Antibody Fv swaps against a DUF1488 domain-containing protein

This site on a DUF1488 domain-containing protein from Gammaproteobacteria offered an awkward surface: strands and loops bearing long, flexible lysines and arginines among small or polar residues, with no large hydrophobic side chain to grip.

Target sequence: MGKHITFTGKNAWDATTNSMEFQVKIDGARTRCLISREALEDHFGADREKTVDQAFNDNRSEIERVATNIINKGLVNASGEYLIRSSNI

Starting Fv: VH: QVQLVQSGAEVKKPGASVKVSCKASGYTFTKHDAHWVRQAPGQGLEWMGEINPASGSTNYNEKFKSRVTMTRDTSTSTVYMELSSLRSEDTAVYYCARLWILDGLDLWGQGTTVTVSS VL: DIQMTQSPSSLSASVGDRVTITCRASQGIYDYLAWYQQKPGKAPKLLIYSASKLQTGVPSRFSGSGSGTDFTFTISSLQPEDIATYYCQQTQYDPYTFGQGTKLEIK

Modelled complex:
């Protein structure tokens, strides 16, 4: 039986990490996910045509699927976060 | 102005119910979860539950799950907490609070005193 | 449920003192921890989130550190207006439990 993963639909831009933060619950544990600006630009159209908010929201389902893969691989960092970079897509 | 404004004090008898309202203003209501926290006189803070105002989905502390109902009305940007089968130990100040997105309740209502006495 | 144990339950200190309050979680919570200040008759106020990040508008004399199970809240130079009760809260596992509080008084 795999992990029970539920995305909450909440997200906000984090200027310090230059990333979109979004929230997931993993077997009941509330956990931060981050997708870098670079990944949003390289893979989801965050450029002159879309803002980072638009790129994220238009592609939320695919971003959450990528996050699910990273979560299932156990690729959590020391802060308890899951990071999505271009190399994960 | 960014704020949470709660309904006024309530005096109730054991066995009754109370419904506390919390009206949000100055921010996008549906983007941020609302939490309910209570504090009995001279006591610490006790987390009661949370509601996602976009979906209406709730998550309750098991201690209250059989007696608490949290709802919201997106047209008035208001969340509600109803606690039924009141007992004297439910005498407390009830707070609503906003969770921005990160870990921390960054905006709090003024509190609603609920007194349960015979 | 995760138990959050604060130490001390109360303390007295002089203006200008360095004040340290600790919070211990009964299991690992990474840095999913917040610190609040509550003055008498008022709602709590968020000071620190994610264990160490200072909330906007909070004076820099307040700080937080730690991860996993052991967390520390520090006031570098105590001011008269810092008289309050301080609470930690773990924010990873529901119920999102608070510590029992630390009452801080000025000598």

All structures and binding effects below came from computation, with none measured experimentally. Antibody residues carry H: (heavy) or L: (light), and unprefixed residues belong to the target. Numbering is sequential along each chain.

The first mutant, L:D94R in CDR-L3, was predicted to impair binding severely. L:Asp94 had no steady target contact in the starting design, yet arginine left the complex without a reliable pose. Repulsion from nearby Lys25 was a possible cause.

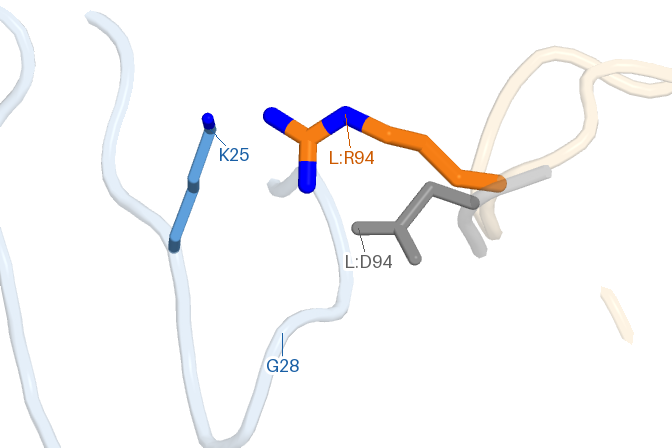
L:D94R near Lys25 and Gly28, with the old side chain gray, the new one orange and target residues blue. Throughout, dashed lines are the polar contacts of just the one model drawn; only those that persist from model to model count as bonds in the text.

H:L102K+L:Y32S underperformed badly in silico. H:Leu102 in CDR-H3 had rested against Glu21, while L:Tyr32 in CDR-L1 had covered Thr31, Arg32 and Gly80 and hydrogen-bonded to the Arg32 and Gly80 backbone. The mutant could not be placed confidently. Losing the ring may have mattered, but the swaps were not separated.

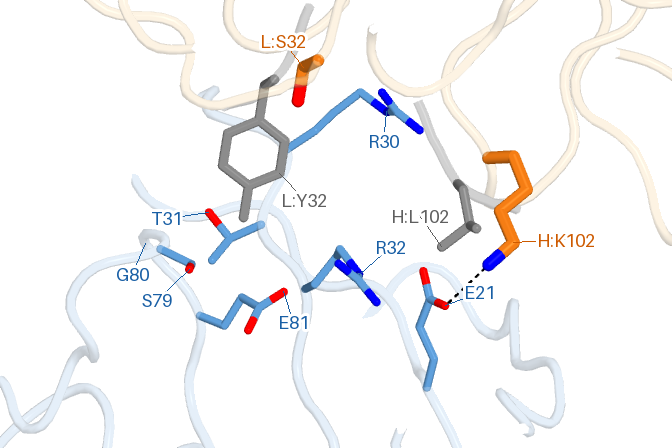
H:L102K+L:Y32S with Glu21, Thr31, Arg32 and Gly80.

H:D103R+L:T91D was predicted to improve binding and became the working design. In CDR-H3, the H:Asp103 salt bridge to Arg32 gave way to an arginine that grazed Asp14. In CDR-L3, the L:Thr91 backbone hydrogen bond to Arg30 dwindled to a marginal contact. These contacts did not explain the gain, and neither swap could be credited alone.

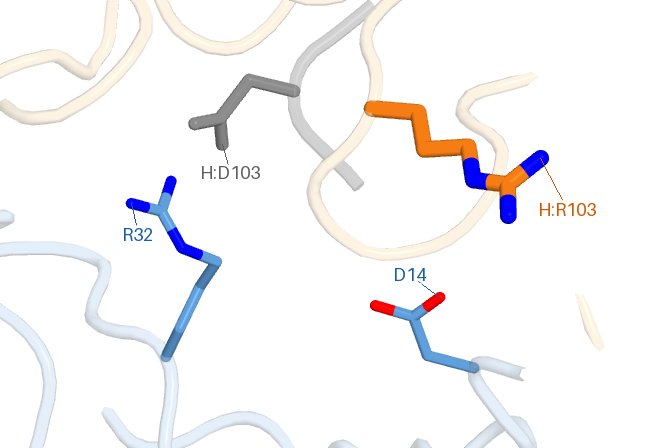
H:D103R with Asp14 and Arg32.

H:D33N+L:S50T was expected to be a much weaker binder than the new working design. In CDR-H1, the H:Asp33 salt bridge to Lys10 became a hydrogen bond from neutral asparagine. In CDR-L2, L:Ser50 had hydrogen-bonded to Arg32, which threonine only brushed. Either swap could have loosened the hold on a basic side chain.

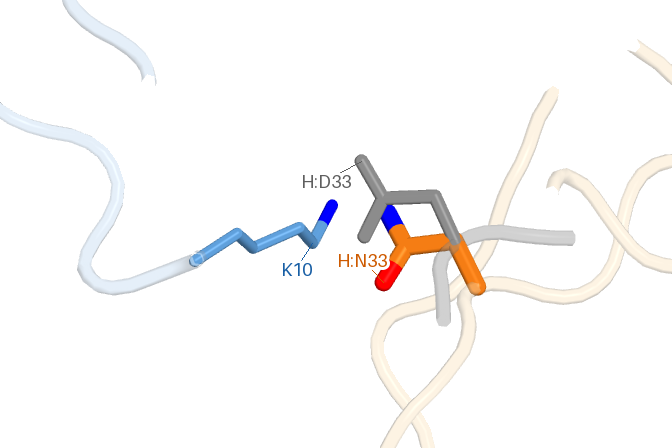
H:D33N beside Lys10.

L:Q92E in CDR-L3 was predicted to be very harmful. Glutamate lay against Ala29 and kept the backbone-to-backbone hydrogen bond with Arg30, just as glutamine had, so the contacts left the loss unexplained. Extra negative charge was evidently no guarantee of a gain at this basic site.

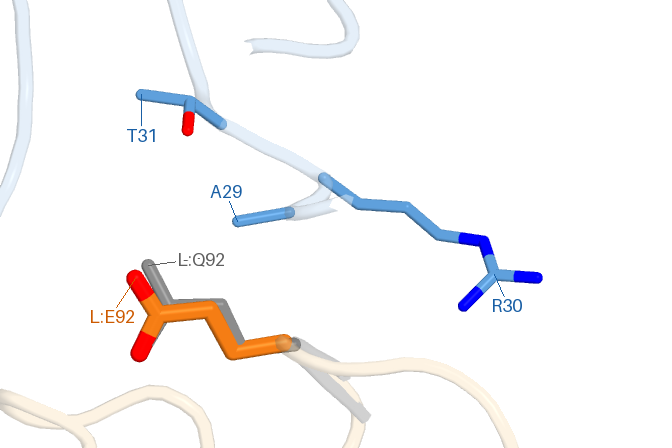
L:Q92E alongside Ala29, Arg30 and Thr31.

With H:D33Y+L:S50R, binding was predicted to be greatly impaired. H:Tyr33 leaned on Lys10 without the former salt bridge, which H:Glu50 took over. L:Arg50 paired with Glu81 but replaced a hydrogen bond to Arg32 with close contact between like charges, a plausible penalty. Packing of H:Leu102 on Arg32 and L:Tyr32 on Gly80 also disappeared.

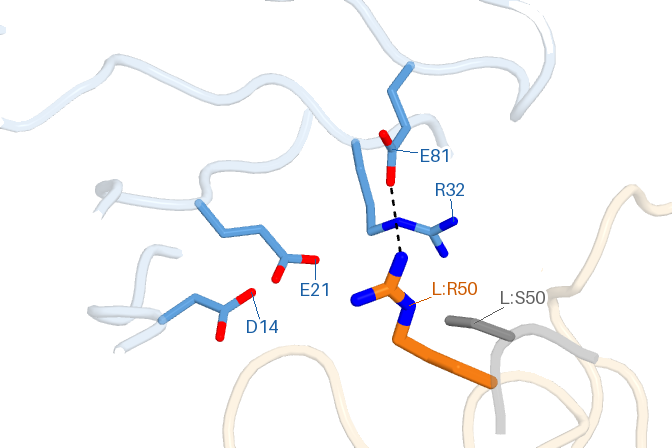
L:S50R among Asp14, Glu21, Arg32 and Glu81.

H:I101L in CDR-H3 was predicted to be harmless, but offered no gain and was not kept. Both isomers packed against Lys10, Asn11 and Ala12, with leucine exchanging Phe22 for Glu21 and Gln23. This patch seemed indifferent to where the side chain branched.

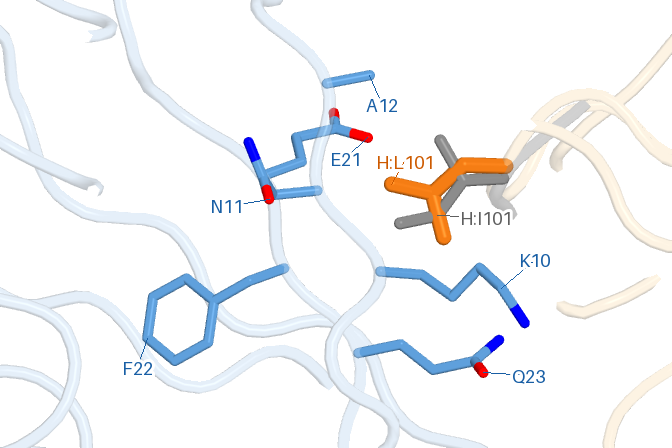
H:I101L against Lys10 to Ala12 and Glu21 to Gln23.

L:Y32W outperformed the working design in silico and was carried forward. Tryptophan gave up tyrosine's hydrogen bonds to the target backbone and its Gly80 contact, lying instead across Arg30, Thr31 and Arg32. The broader ring probably suited the flat, cationic arginine groups. Meanwhile H:Leu102 left Arg32 and gained Asn11 and Ala12, and H:Ile101 lost Asn11.

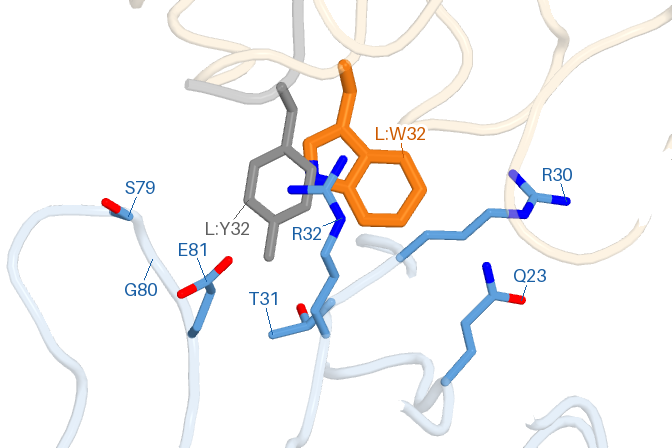
L:Y32W with Arg30, Thr31, Arg32 and Gly80.

At the same position, L:W32L was expected to give a far weaker binder. Leucine scarcely reached Arg30 and Arg32, and H:Leu102 lost Ala12, although L:Tyr96 gained a hydrogen bond to Arg30. Since leucine fell short where tryptophan had beaten tyrosine, a broad aromatic face appeared to matter more than hydrophobicity alone.

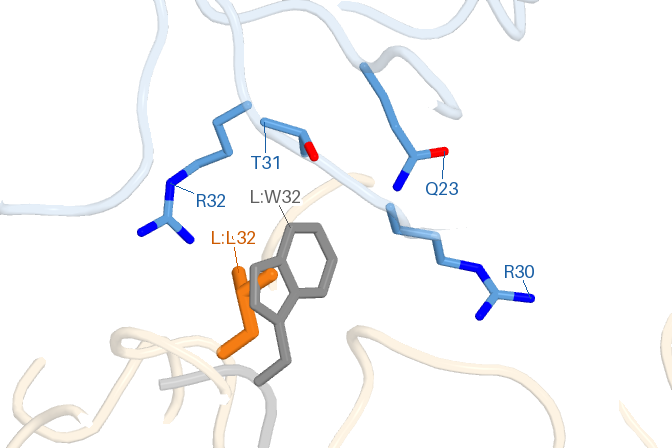
L:W32L with Gln23, Arg30, Thr31 and Arg32.

L:D94Y+L:Y96A, both in CDR-L3, was predicted to be highly harmful. By this stage L:Asp94 formed salt bridges with Lys25 and Arg30, and L:Tyr96 lay against Arg30. With that charge and that ring removed together, no dependable pose emerged.

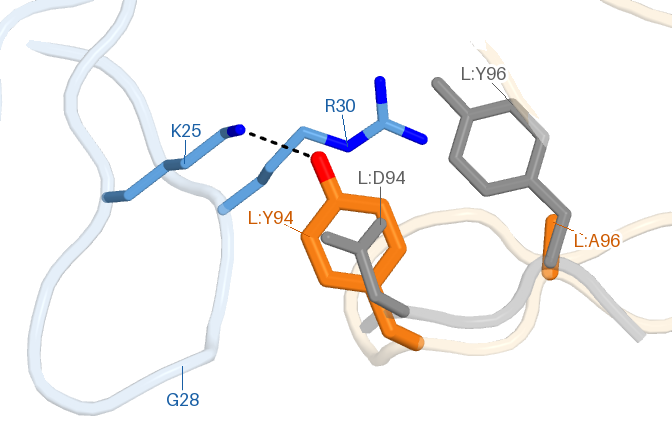
L:D94Y+L:Y96A near Lys25, Gly28 and Arg30.

The mutant L:Q92W+L:D94W underperformed by a wide margin in silico. L:Gln92 had packed against Ala29 and Arg30 and hydrogen-bonded to the Arg30 backbone, beside the L:Asp94 salt bridges. The mutant's placement was uncertain, so lost charge pairing and crowding by the tryptophans remained only candidate explanations.

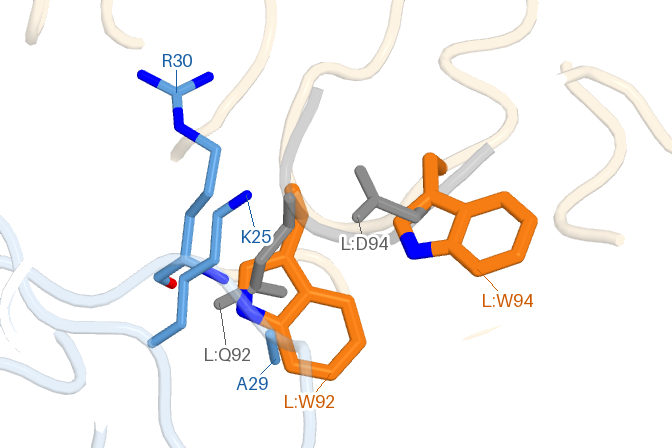
L:Q92W+L:D94W near Lys25, Ala29 and Arg30.

L:Y96F was predicted to leave binding about the same. Phenylalanine met Arg30 as tyrosine had, suggesting that the hydroxyl contributed little. The working design kept tyrosine.

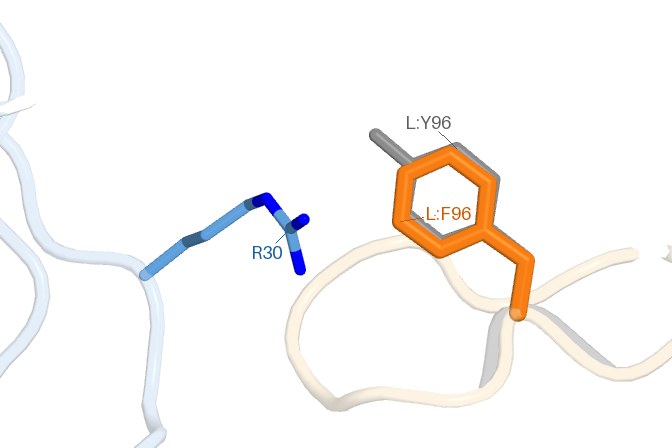
L:Y96F beside Arg30.

H:A34M in CDR-H1 was predicted to be neutral and was not retained. Neither alanine nor methionine made steady contact with the target, which fitted the lack of effect.

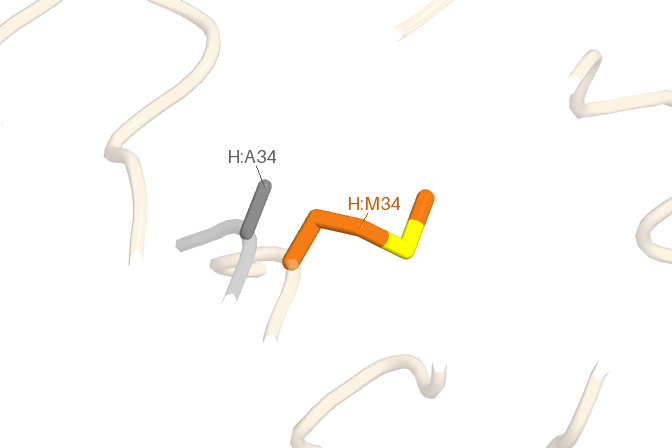
H:A34M, with no target residue close enough to draw.

H:I101L+L:Y96F roughly matched the working design in silico. H:Leu101 touched Ala12 where isoleucine had touched Lys10, and L:Phe96 stayed against Arg30. These conservative swaps, each tolerated alone, added nothing together and were left out.

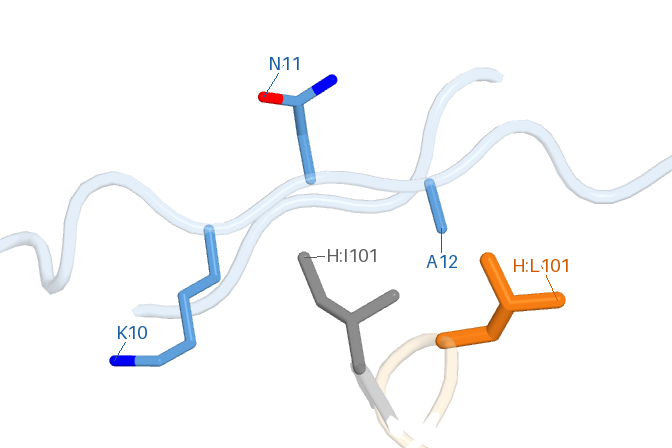
H:I101L with Lys10, Asn11 and Ala12.

H:L102P+L:D94S was predicted to impair binding sharply. H:Leu102 had spanned Asn11, Ala12, Glu21 and Gln23, whereas proline reached only Glu21, and L:Ser94 lost the salt bridges to Lys25 and Arg30. The pose shifted, bringing H:Ile101 onto Gln23 and giving Arg30 hydrogen bonds from L:Tyr96 and the L:Asp91 backbone, apparently too little to compensate.

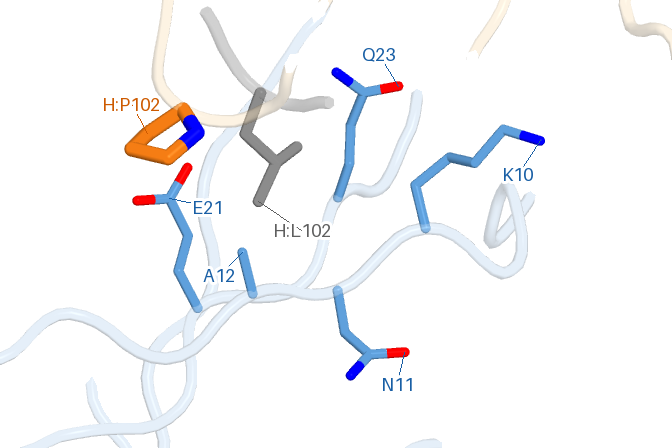
H:L102P with Asn11, Ala12, Glu21 and Gln23.

For L:D31W in CDR-L1, a much weaker binder was expected. Tryptophan lay against Arg32 and hydrogen-bonded to the Ser79 backbone, but the aspartate's salt bridge to Arg32 was gone. Arg32 also lost its contacts with L:Trp32 and L:Ser50 and sat near the like charge of L:Lys53. Farther away, Asn11 passed from H:Leu102 to H:Ile101. The aspartate had probably held Arg32 in place for its other partners.

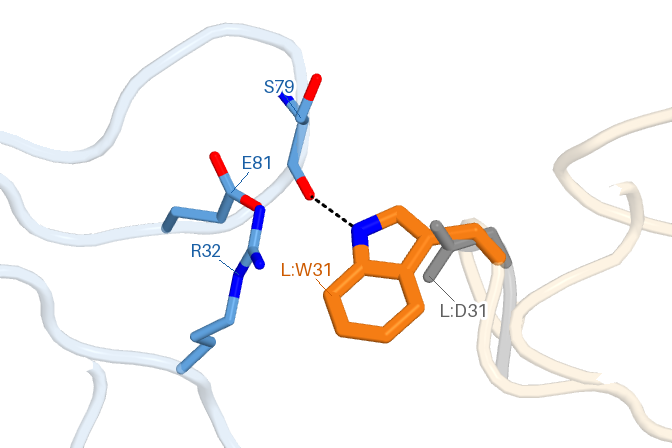
L:D31W with Arg32, Ser79 and Glu81.

H:E50Y+H:L102I was predicted to be harmless but no better, and was not adopted. H:Glu50 in CDR-H2 had formed salt bridges with Lys10 and Arg30, while tyrosine merely skimmed Lys25 and Arg30. H:Ile102 kept most of leucine's packing, trading Asn11 for Lys10. Either these salt bridges were dispensable or isoleucine offset their loss.

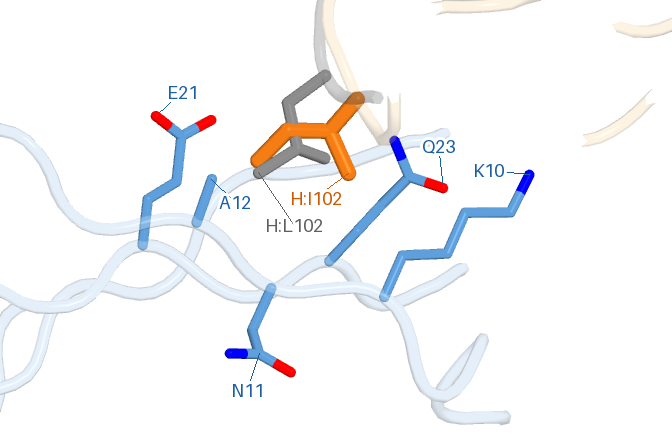
H:L102I with Lys10, Asn11, Ala12, Glu21 and Gln23.

L:D94S alone underperformed in silico. Serine made no lasting target contact in place of the salt bridges to Lys25 and Arg30, although backbone hydrogen bonds appeared from H:Lys31 to Lys10 and from L:Asp91 to Arg30. The loss was milder than with H:L102P+L:D94S, suggesting that proline had carried a cost of its own.

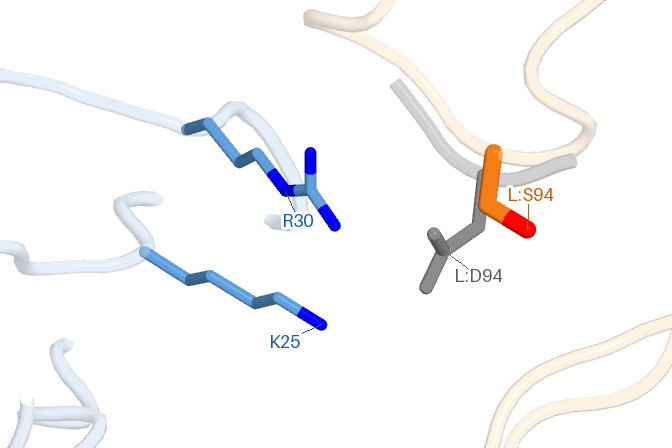
L:D94S near Lys25 and Arg30.

The best design overall was H:D103R+L:Y32W+L:T91D, which was predicted to bind better than the start and had a confidently modelled interface.

Final Fv: VH: QVQLVQSGAEVKKPGASVKVSCKASGYTFTKHDAHWVRQAPGQGLEWMGEINPASGSTNYNEKFKSRVTMTRDTSTSTVYMELSSLRSEDTAVYYCARLWILRGLDLWGQGTTVTVSS VL: DIQMTQSPSSLSASVGDRVTITCRASQGIYDWLAWYQQKPGKAPKLLIYSASKLQTGVPSRFSGSGSGTDFTFTISSLQPEDIATYYCQQDQYDPYTFGQGTKLEIK

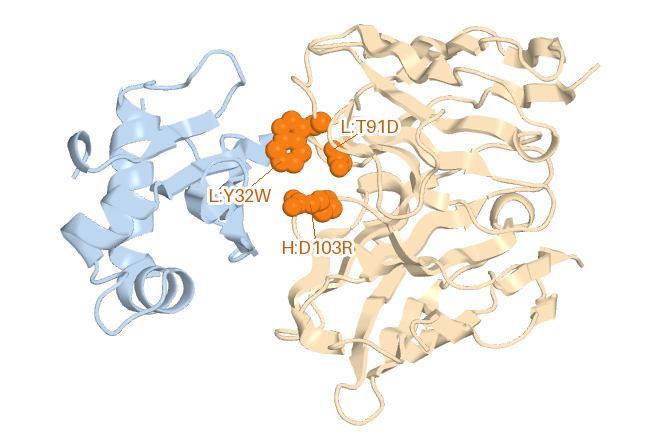
The final complex, with the target pale blue, the binder pale orange and side chains that differ from the start as orange spheres.

The predictions favored a binder that met the target's basic side chains with well-placed acids and aromatic faces. The clearest preferences were tryptophan at L:32 across Arg30 to Arg32, aspartate at L:31 for Arg32, and aspartate at L:94 for Lys25 and Arg30. Neutral glutamine was preferred to glutamate at L:92, along the Arg30 backbone. H:Asp33 on Lys10 and L:Ser50 on Arg32 looked worth keeping, though they were only changed together, and the benefit of H:Arg103 with L:Asp91 was likewise seen only as a pair. There was room for either isoleucine or leucine at H:101 and probably H:102, and for tyrosine or phenylalanine at L:96.

The predictions disfavored replacing the acids at L:31 or L:94 and putting a smaller, nonaromatic residue at L:32. On the less direct evidence of paired swaps, they also argued against arginine at L:50 and lysine or proline at H:102.